Target, cerato-platanin: MKFSILPMIASAMAVSISYDPIYAADLSMGSVACSNGDHGLMAQYPTLGEVPGFPNVGGIPDIAGWDSPSCGTCWKVTIPNGNSIFIRGVDSGRGGFNVNPTAFTKLVGSTEAGRVDNVNYVQVDLSNCINGAN

Starting antibody Fv (heavy chain, HC; light chain, LC; each numbered sequentially): VH: EVQLVQSGAEVKKPGSSVKVSCKASGGSFRDDYISWVRQAPGQGLEWMGVIFIYLDTANYAQKFQGRVTITADESTSTAYMELSSLRSEDTAVYYCARRVYLNAEDRGIYWGQGTLVTVSS VL: NFMLTQPHSVSESPGKTVTISCTRSSGSIDDDGAQWYQQRPGSAPTTVIYENFFRHSGVPDRFSGSIDSSSNSASLTISGLKTEDEADYYCQSFDNKPRGYVFGGGTKLTVL

A model of the two together, with the target as the first chain:
Amino acid sequence: MKFSILPMIASAMAVSISYDPIYAADLSMGSVACSNGDHGLMAQYPTLGEVPGFPNVGGIPDIAGWDSPSCGTCWKVTIPNGNSIFIRGVDSGRGGFNVNPTAFTKLVGSTEAGRVDNVNYVQVDLSNCINGAN
Amino acid sequence: EVQLVQSGAEVKKPGSSVKVSCKASGGSFRDDYISWVRQAPGQGLEWMGVIFIYLDTANYAQKFQGRVTITADESTSTAYMELSSLRSEDTAVYYCARRVYLNAEDRGIYWGQGTLVTVSS
Amino acid sequence: NFMLTQPHSVSESPGKTVTISCTRSSGSIDDDGAQWYQQRPGSAPTTVIYENFFRHSGVPDRFSGSIDSSSNSASLTISGLKTEDEADYYCQSFDNKPRGYVFGGGTKLTVL
């Protein structure tokens, strides 16, 4: 008996994670890619601090720009030492992750590095970002 | 360069109103937040309210609810704070403070020079 | 709604290190952010630290911010104290219910 297995695209591509103090609790959702539109979050959450999952939020690779269908999705990010965090996407990551500094510090231990290369990432169920698995 | 320039000092009588302006330069005014903070003589900083310019929404400290109105005019990049029913206890220096989110070089919180409002009979 | 509690005053000698605390009564100061302002006598406030750790442009690296999540507190640490550091210092945090800001009562730093 032969089975065809749908090819899975590996998510282990070489992306980085960095931080940006712009992703503060009082940031207007109008200032990020997931603002208005069909997939935007602003109508429900006028400020970033109101987004369920804050402070573990930021720009993600799968959000290419305004009104991305990936707005509000949850991602497990794993750095080379094996530490991981769940990040909820609210903005474009410009080909990587760019997250709240508190979330970066939880993952990396400090902000001194500025960024970490070669992260692994995979989309996960939204409950991981909301129910505090971090 | 980010700058905040406030209107000049005012002398007011009890029961009147005062409107203080705060003209912002540099950065993107629409994307920023402007708070009003006062300081009575010898006292600490007291937050009065904030305008979230993009949201067109102002929020006030409970102490000032009903007496303060904070507005912004995007065409002139100017915020305003109006305080009504003035009392002698309202004698203070009034500051605007602007939170700038965009440009990494300019990101931070900037303060106006202050406006002295004196309420005396 | 929450309160930020600071010591009324602190003092220390030139060249030493001082830490000014700011304790938040409810919610998370780490999540909502902590700002630190300096006010010299007769002057407008200026920003020293924003978003817990980040020095404002032009602030010397002897000023640093930190968070202690277990006590729900922020701290401003000033090393290598100079006489020009004598000022009032205020902490501030964001409140999202309702959207606004809360200031601490301020701390007078004396450099003796």

All structures and binding outcomes described here were computed, and none was measured experimentally.

The first mutant combined HC p.Tyr33Ile + p.Tyr101Arg. HC Tyr33, in CDR-H1, lay along target Asp26, Leu27 and Ser28 and hydrogen-bonded to that loop's backbone. HC Tyr101, in CDR-H3, contacted target Ile22, Asp26 and Leu27 and hydrogen-bonded to Asp26. The prediction marked the pair as a worse binder than the starting design, which remained the baseline. No reliable pose emerged, and the loss could not be assigned to either replacement alone.

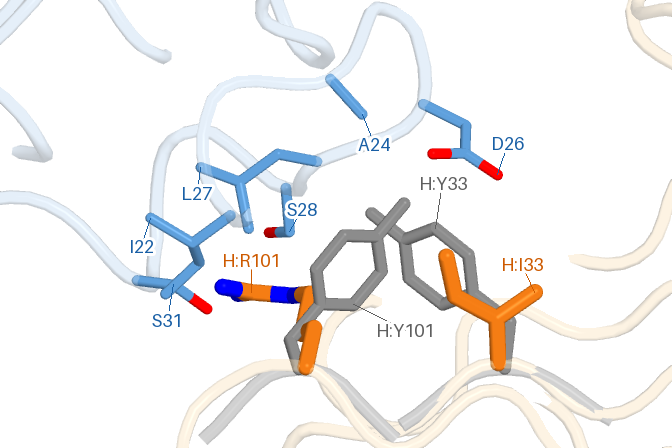
HC p.Tyr33Ile + p.Tyr101Arg overlaid on the baseline pose near target Ile22, Asp26, Leu27 and Ser28, with old side chains gray, new ones orange and target residues blue. The close-ups each come from a single predicted structure, whose polar contacts are dashed; the text goes by what most predictions agree on, which may be fewer bonds.

LC p.Arg99Met replaced a CDR-L3 arginine that rested on target Pro46 and Thr47 and formed a salt bridge with Glu50. In predicted binding, it underperformed the baseline. Its placement was uncertain, but methionine offered a long, flexible side chain without a charge, suggesting that the salt bridge mattered.

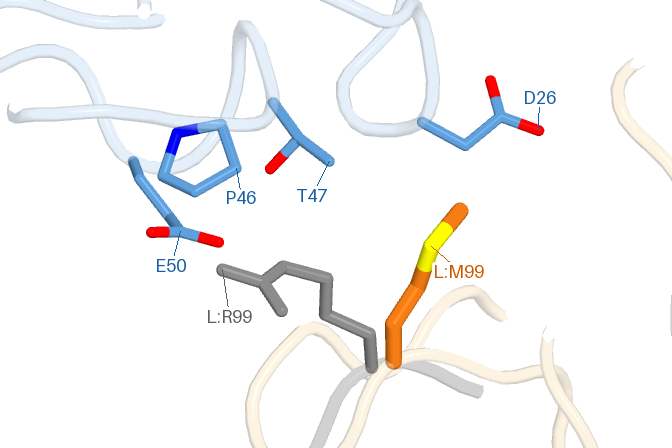
LC p.Arg99Met with target Pro46, Thr47 and Glu50.

LC p.Phe54Met changed a CDR-L2 ring set against target Tyr19, Pro21 and Pro101. Compared with the baseline, its modelled binding was judged worse. The new contacts were unresolved; a flat, rigid ring probably suited these three cyclic side chains better than a flexible thioether.

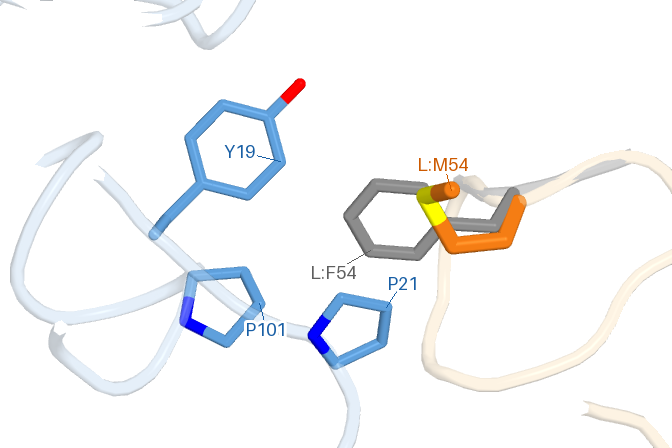
LC p.Phe54Met overlaid on the baseline pose near target Tyr19, Pro21 and Pro101.

LC p.Arg99Asn + p.Tyr101Lys altered two CDR-L3 residues: the arginine paired with target Glu50, and a tyrosine that touched and hydrogen-bonded to target Asp26. The mutant was predicted to be a worse binder. It had no dependable pose, and either or both of those polar interactions may have been missed.

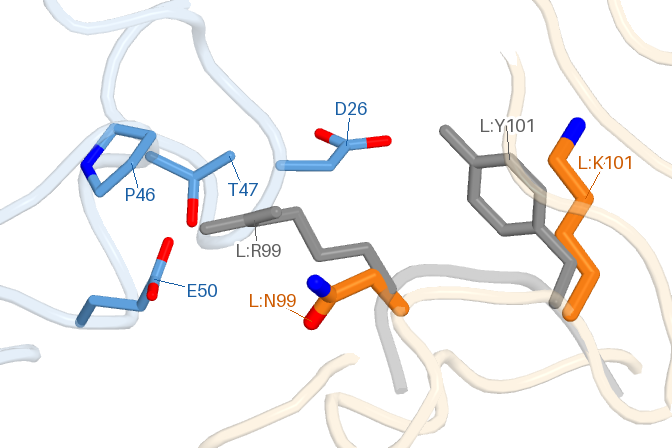
LC p.Arg99Asn + p.Tyr101Lys overlaid on the baseline pose near target Asp26 and Glu50.

HC p.Tyr54Ile exchanged a CDR-H2 tyrosine lying against target Gly30 and Met42. It outperformed the baseline by a wide predicted margin and became the new baseline. Isoleucine kept only the Gly30 contact, while LC Tyr50 and LC Glu51 lost their contacts with target Pro21. A smaller side chain may have let the Fv settle more comfortably, but the contacts alone did not explain the gain.

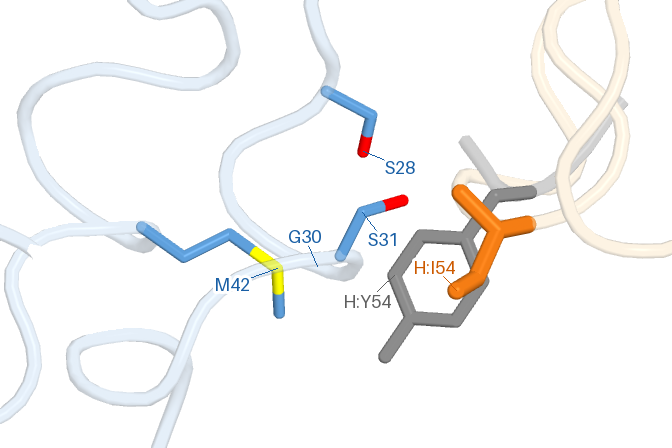
HC p.Tyr54Ile with target Gly30, Ser31 and Met42.

HC p.Tyr101Pro replaced the CDR-H3 tyrosine, which in this baseline met target Ile22 and Leu27 and hydrogen-bonded to Asp26. Its computed binding was judged far worse. No clear binding mode was obtained. Proline lacked both the reach and the hydroxyl of tyrosine, and it may also have distorted the loop.

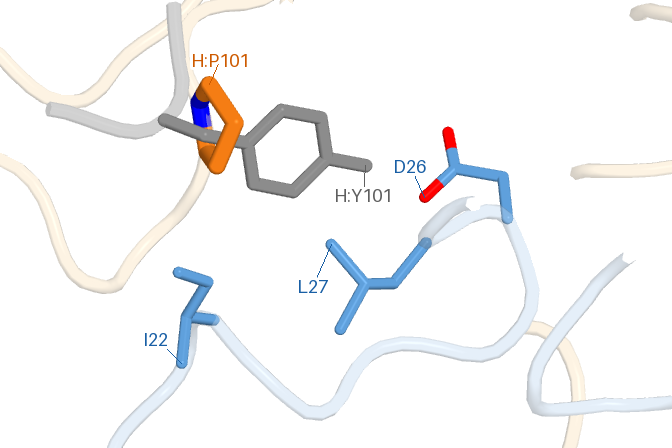
HC p.Tyr101Pro overlaid on the baseline pose near target Ile22, Asp26 and Leu27.

HC p.Arg99Phe changed a CDR-H3 arginine that lay against target Asp26 in a salt bridge. The prediction indicated a far worse binder. The complex could not be placed reliably; a nonpolar ring presumably deprived the carboxylate of its countercharge.

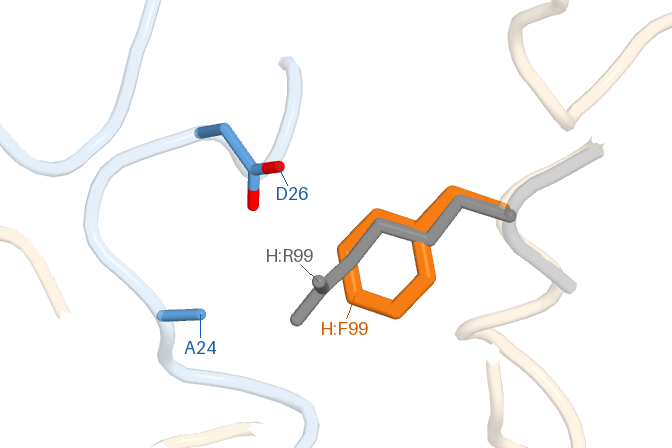
HC p.Arg99Phe overlaid on the baseline pose near target Ala24 and Asp26.

LC p.Phe94Arg replaced a CDR-L3 ring that covered target Ala25 and Asp26. In predicted standing, it fell far below the baseline. Its contacts could not be assigned. Although arginine could in principle have paired with Asp26, the position appeared to depend on the fit of the ring.

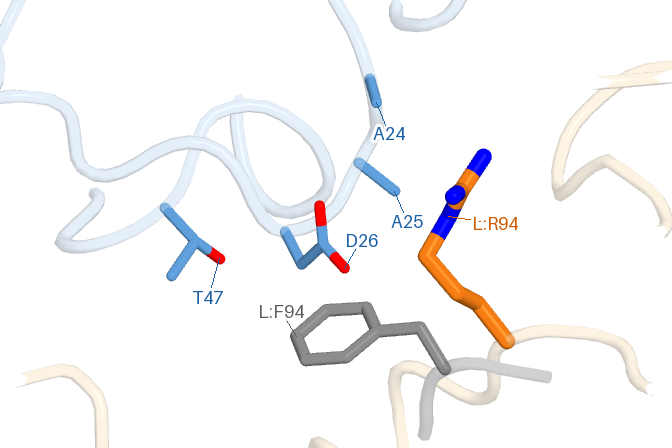
LC p.Phe94Arg with target Ala25, Asp26 and Thr47.

HC p.Asp31Gln altered a CDR-H1 residue that only grazed target Ser31. Its modelled binding was judged about equivalent, and the baseline was retained. Glutamine formed a hydrogen bond to Ser31, which perhaps gained little over the bonds both groups could make with water.

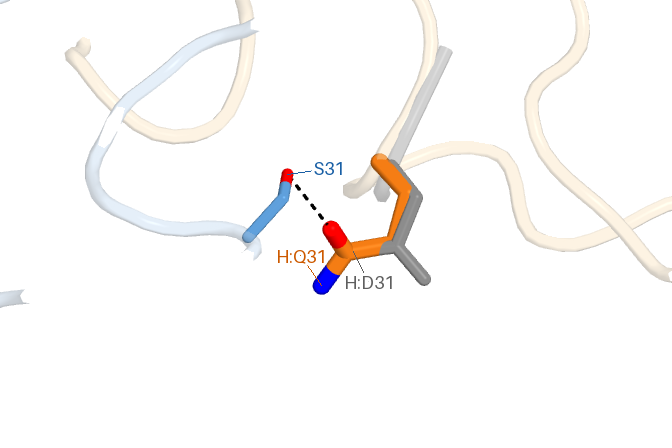
HC p.Asp31Gln with target Ser31.

LC p.Asn96Ser shortened a CDR-L3 residue in marginal contact with target Ala25, Thr47, Gly49 and Glu50. It was predicted to be a roughly neutral change and was not carried forward. Serine made no persistent target contact, suggesting that the asparagine had contributed little in this baseline.

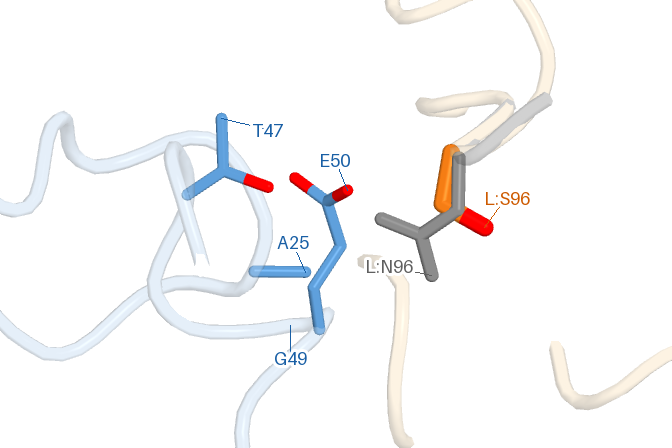
LC p.Asn96Ser with target Ala25, Thr47, Gly49 and Glu50.

LC p.Tyr101Lys, now on its own, replaced the CDR-L3 tyrosine that leaned on and hydrogen-bonded to target Asp26. It underperformed the baseline in predicted binding. Lysine found no stable partner on the target. HC Tyr33 traded its bonds to the target backbone for one to the Asp26 side chain and left Leu27, while HC Phe52 reached target Thr47 and HC Tyr101 bonded to the Asp26 backbone. These adjustments apparently did not make up for the missing ring and hydroxyl.

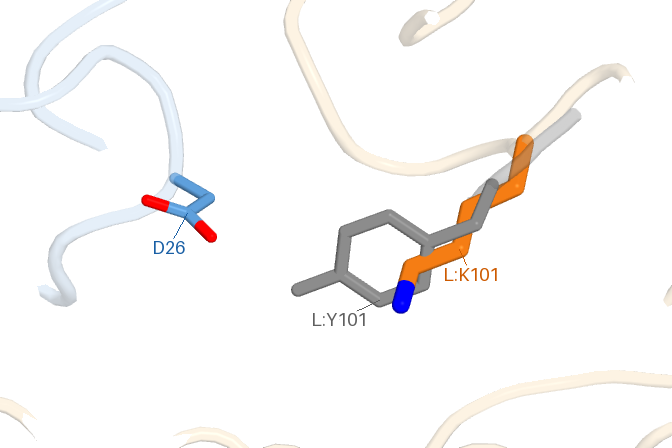
LC p.Tyr101Lys with target Asp26.

LC p.Phe94Leu put an aliphatic side chain in place of the ring over target Ala25 and Asp26. Against the baseline, its computed binding was judged far worse. No trustworthy pose resulted. Together with the arginine mutant, this suggested that the size or flat shape of phenylalanine mattered beyond its hydrophobicity.

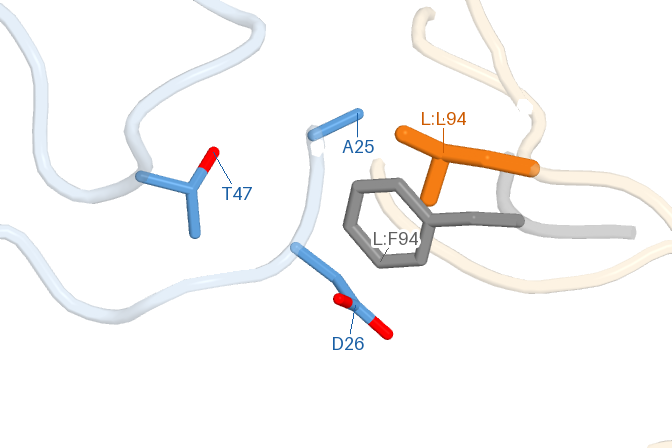
LC p.Phe94Leu with target Ala25, Asp26 and Thr47.

HC p.Tyr33Ala truncated the CDR-H1 tyrosine that contacted target Asp26, Leu27 and Ser28 and bonded to the backbone of Asp26 and Ser28. The mutant was predicted to be a better binder and became the baseline. Alanine had no lasting target contact, but hydrogen bonds appeared between HC Asp31 and target Ser31 and between HC Tyr101 and the target Asp26 backbone. Removing the ring may have let these neighbours approach more favorably. The earlier isoleucine at this position was bulkier and came with HC p.Tyr101Arg, so the two results did not conflict.

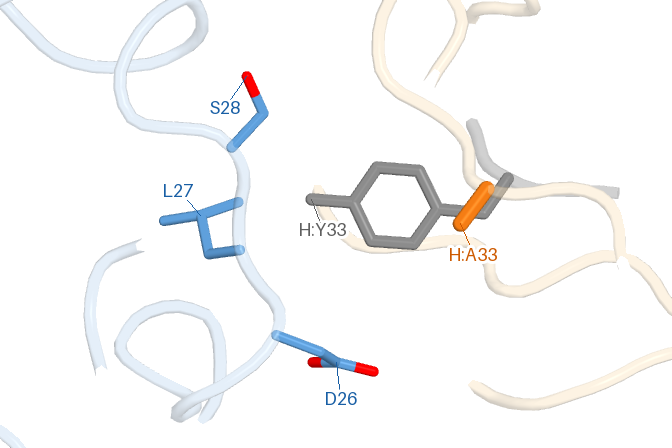
HC p.Tyr33Ala with target Asp26, Leu27 and Ser28.

LC p.Arg99Phe replaced the CDR-L3 arginine, which by then lay against target Pro46 and Glu50 and retained its salt bridge. In predicted standing, it trailed the baseline by a wide margin. Its pose was indeterminate. As with methionine, nonpolar bulk seemed unable to substitute for a positive charge beside Glu50.

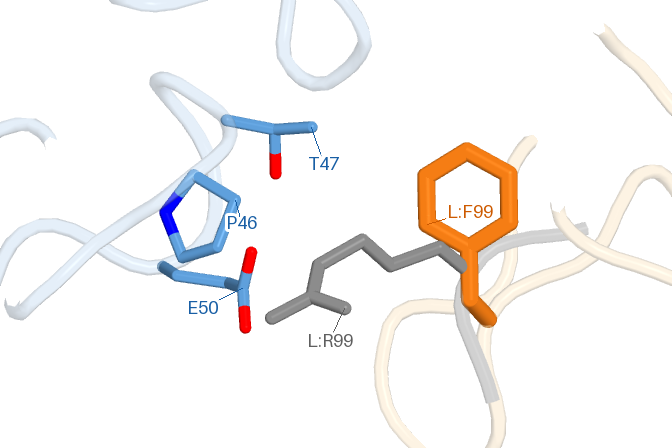
LC p.Arg99Phe with target Pro46, Thr47 and Glu50.

LC p.Asp30Glu + p.Gly100Ile changed a CDR-L1 aspartate that only brushed target Thr102 and a CDR-L3 glycine with no consistent target contact. Its modelled binding was judged better, and both replacements were kept. The longer glutamate rested on Thr102, whereas the new isoleucine did not steadily engage the target. Elsewhere, HC Ile54 gained contact with target Ser31, and LC Asn96 with target Gly49. Greater reach in CDR-L1, a less flexible CDR-L3 or both may have helped, but neither replacement was examined alone.

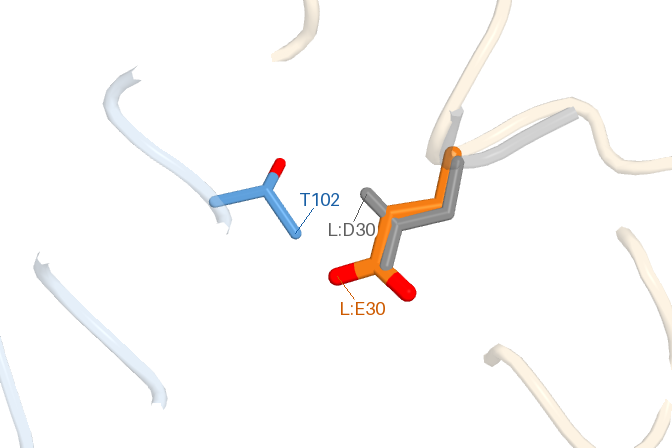
LC p.Asp30Glu with target Thr102.

The best design overall carried HC p.Tyr33Ala + p.Tyr54Ile and LC p.Asp30Glu + p.Gly100Ile. It had a confidently modelled interface and was predicted to bind far better than the starting Fv.

Final sequence: VH: EVQLVQSGAEVKKPGSSVKVSCKASGGSFRDDAISWVRQAPGQGLEWMGVIFIILDTANYAQKFQGRVTITADESTSTAYMELSSLRSEDTAVYYCARRVYLNAEDRGIYWGQGTLVTVSS VL: NFMLTQPHSVSESPGKTVTISCTRSSGSIEDDGAQWYQQRPGSAPTTVIYENFFRHSGVPDRFSGSIDSSSNSASLTISGLKTEDEADYYCQSFDNKPRIYVFGGGTKLTVL

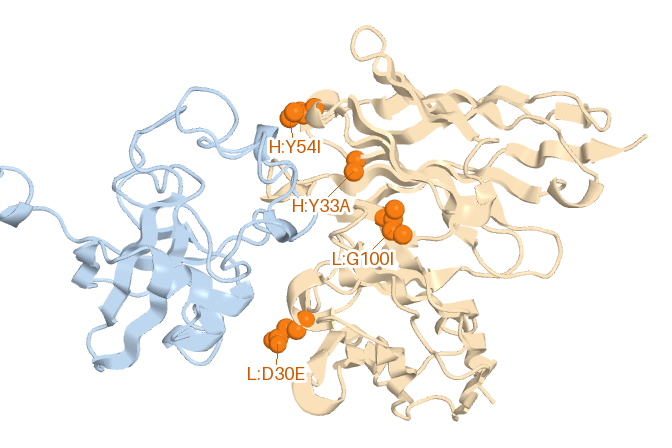
The final complex, with the target pale blue, the binder pale orange and side chains that differ from the start as orange spheres.

Overall, the predictions favored a binder that surrounded target Asp26 with a positive charge from HC Arg99, hydrogen-bonding aromatics at HC Tyr101 and LC Tyr101, and the ring of LC Phe94. Further out, they favored LC Arg99 opposite target Glu50 and aromatic LC Phe54 against target Tyr19, Pro21 and Pro101. HC Arg107 also paired with target Asp20, and HC Leu55 met target Ser28, Met42 and Pro46, although neither was varied.

Side chains smaller than tyrosine were preferred at HC positions 33 and 54, namely alanine and isoleucine, and LC Glu30 and LC Ile100 were favored as a pair. The polar exchanges at HC Asp31 and LC Asn96 made little difference. The predictions argued against removing the charge of either Arg99, substituting proline for HC Tyr101, or trading the contacting rings at LC positions 54, 94 and 101 for aliphatic or basic side chains, even beside an acidic target residue.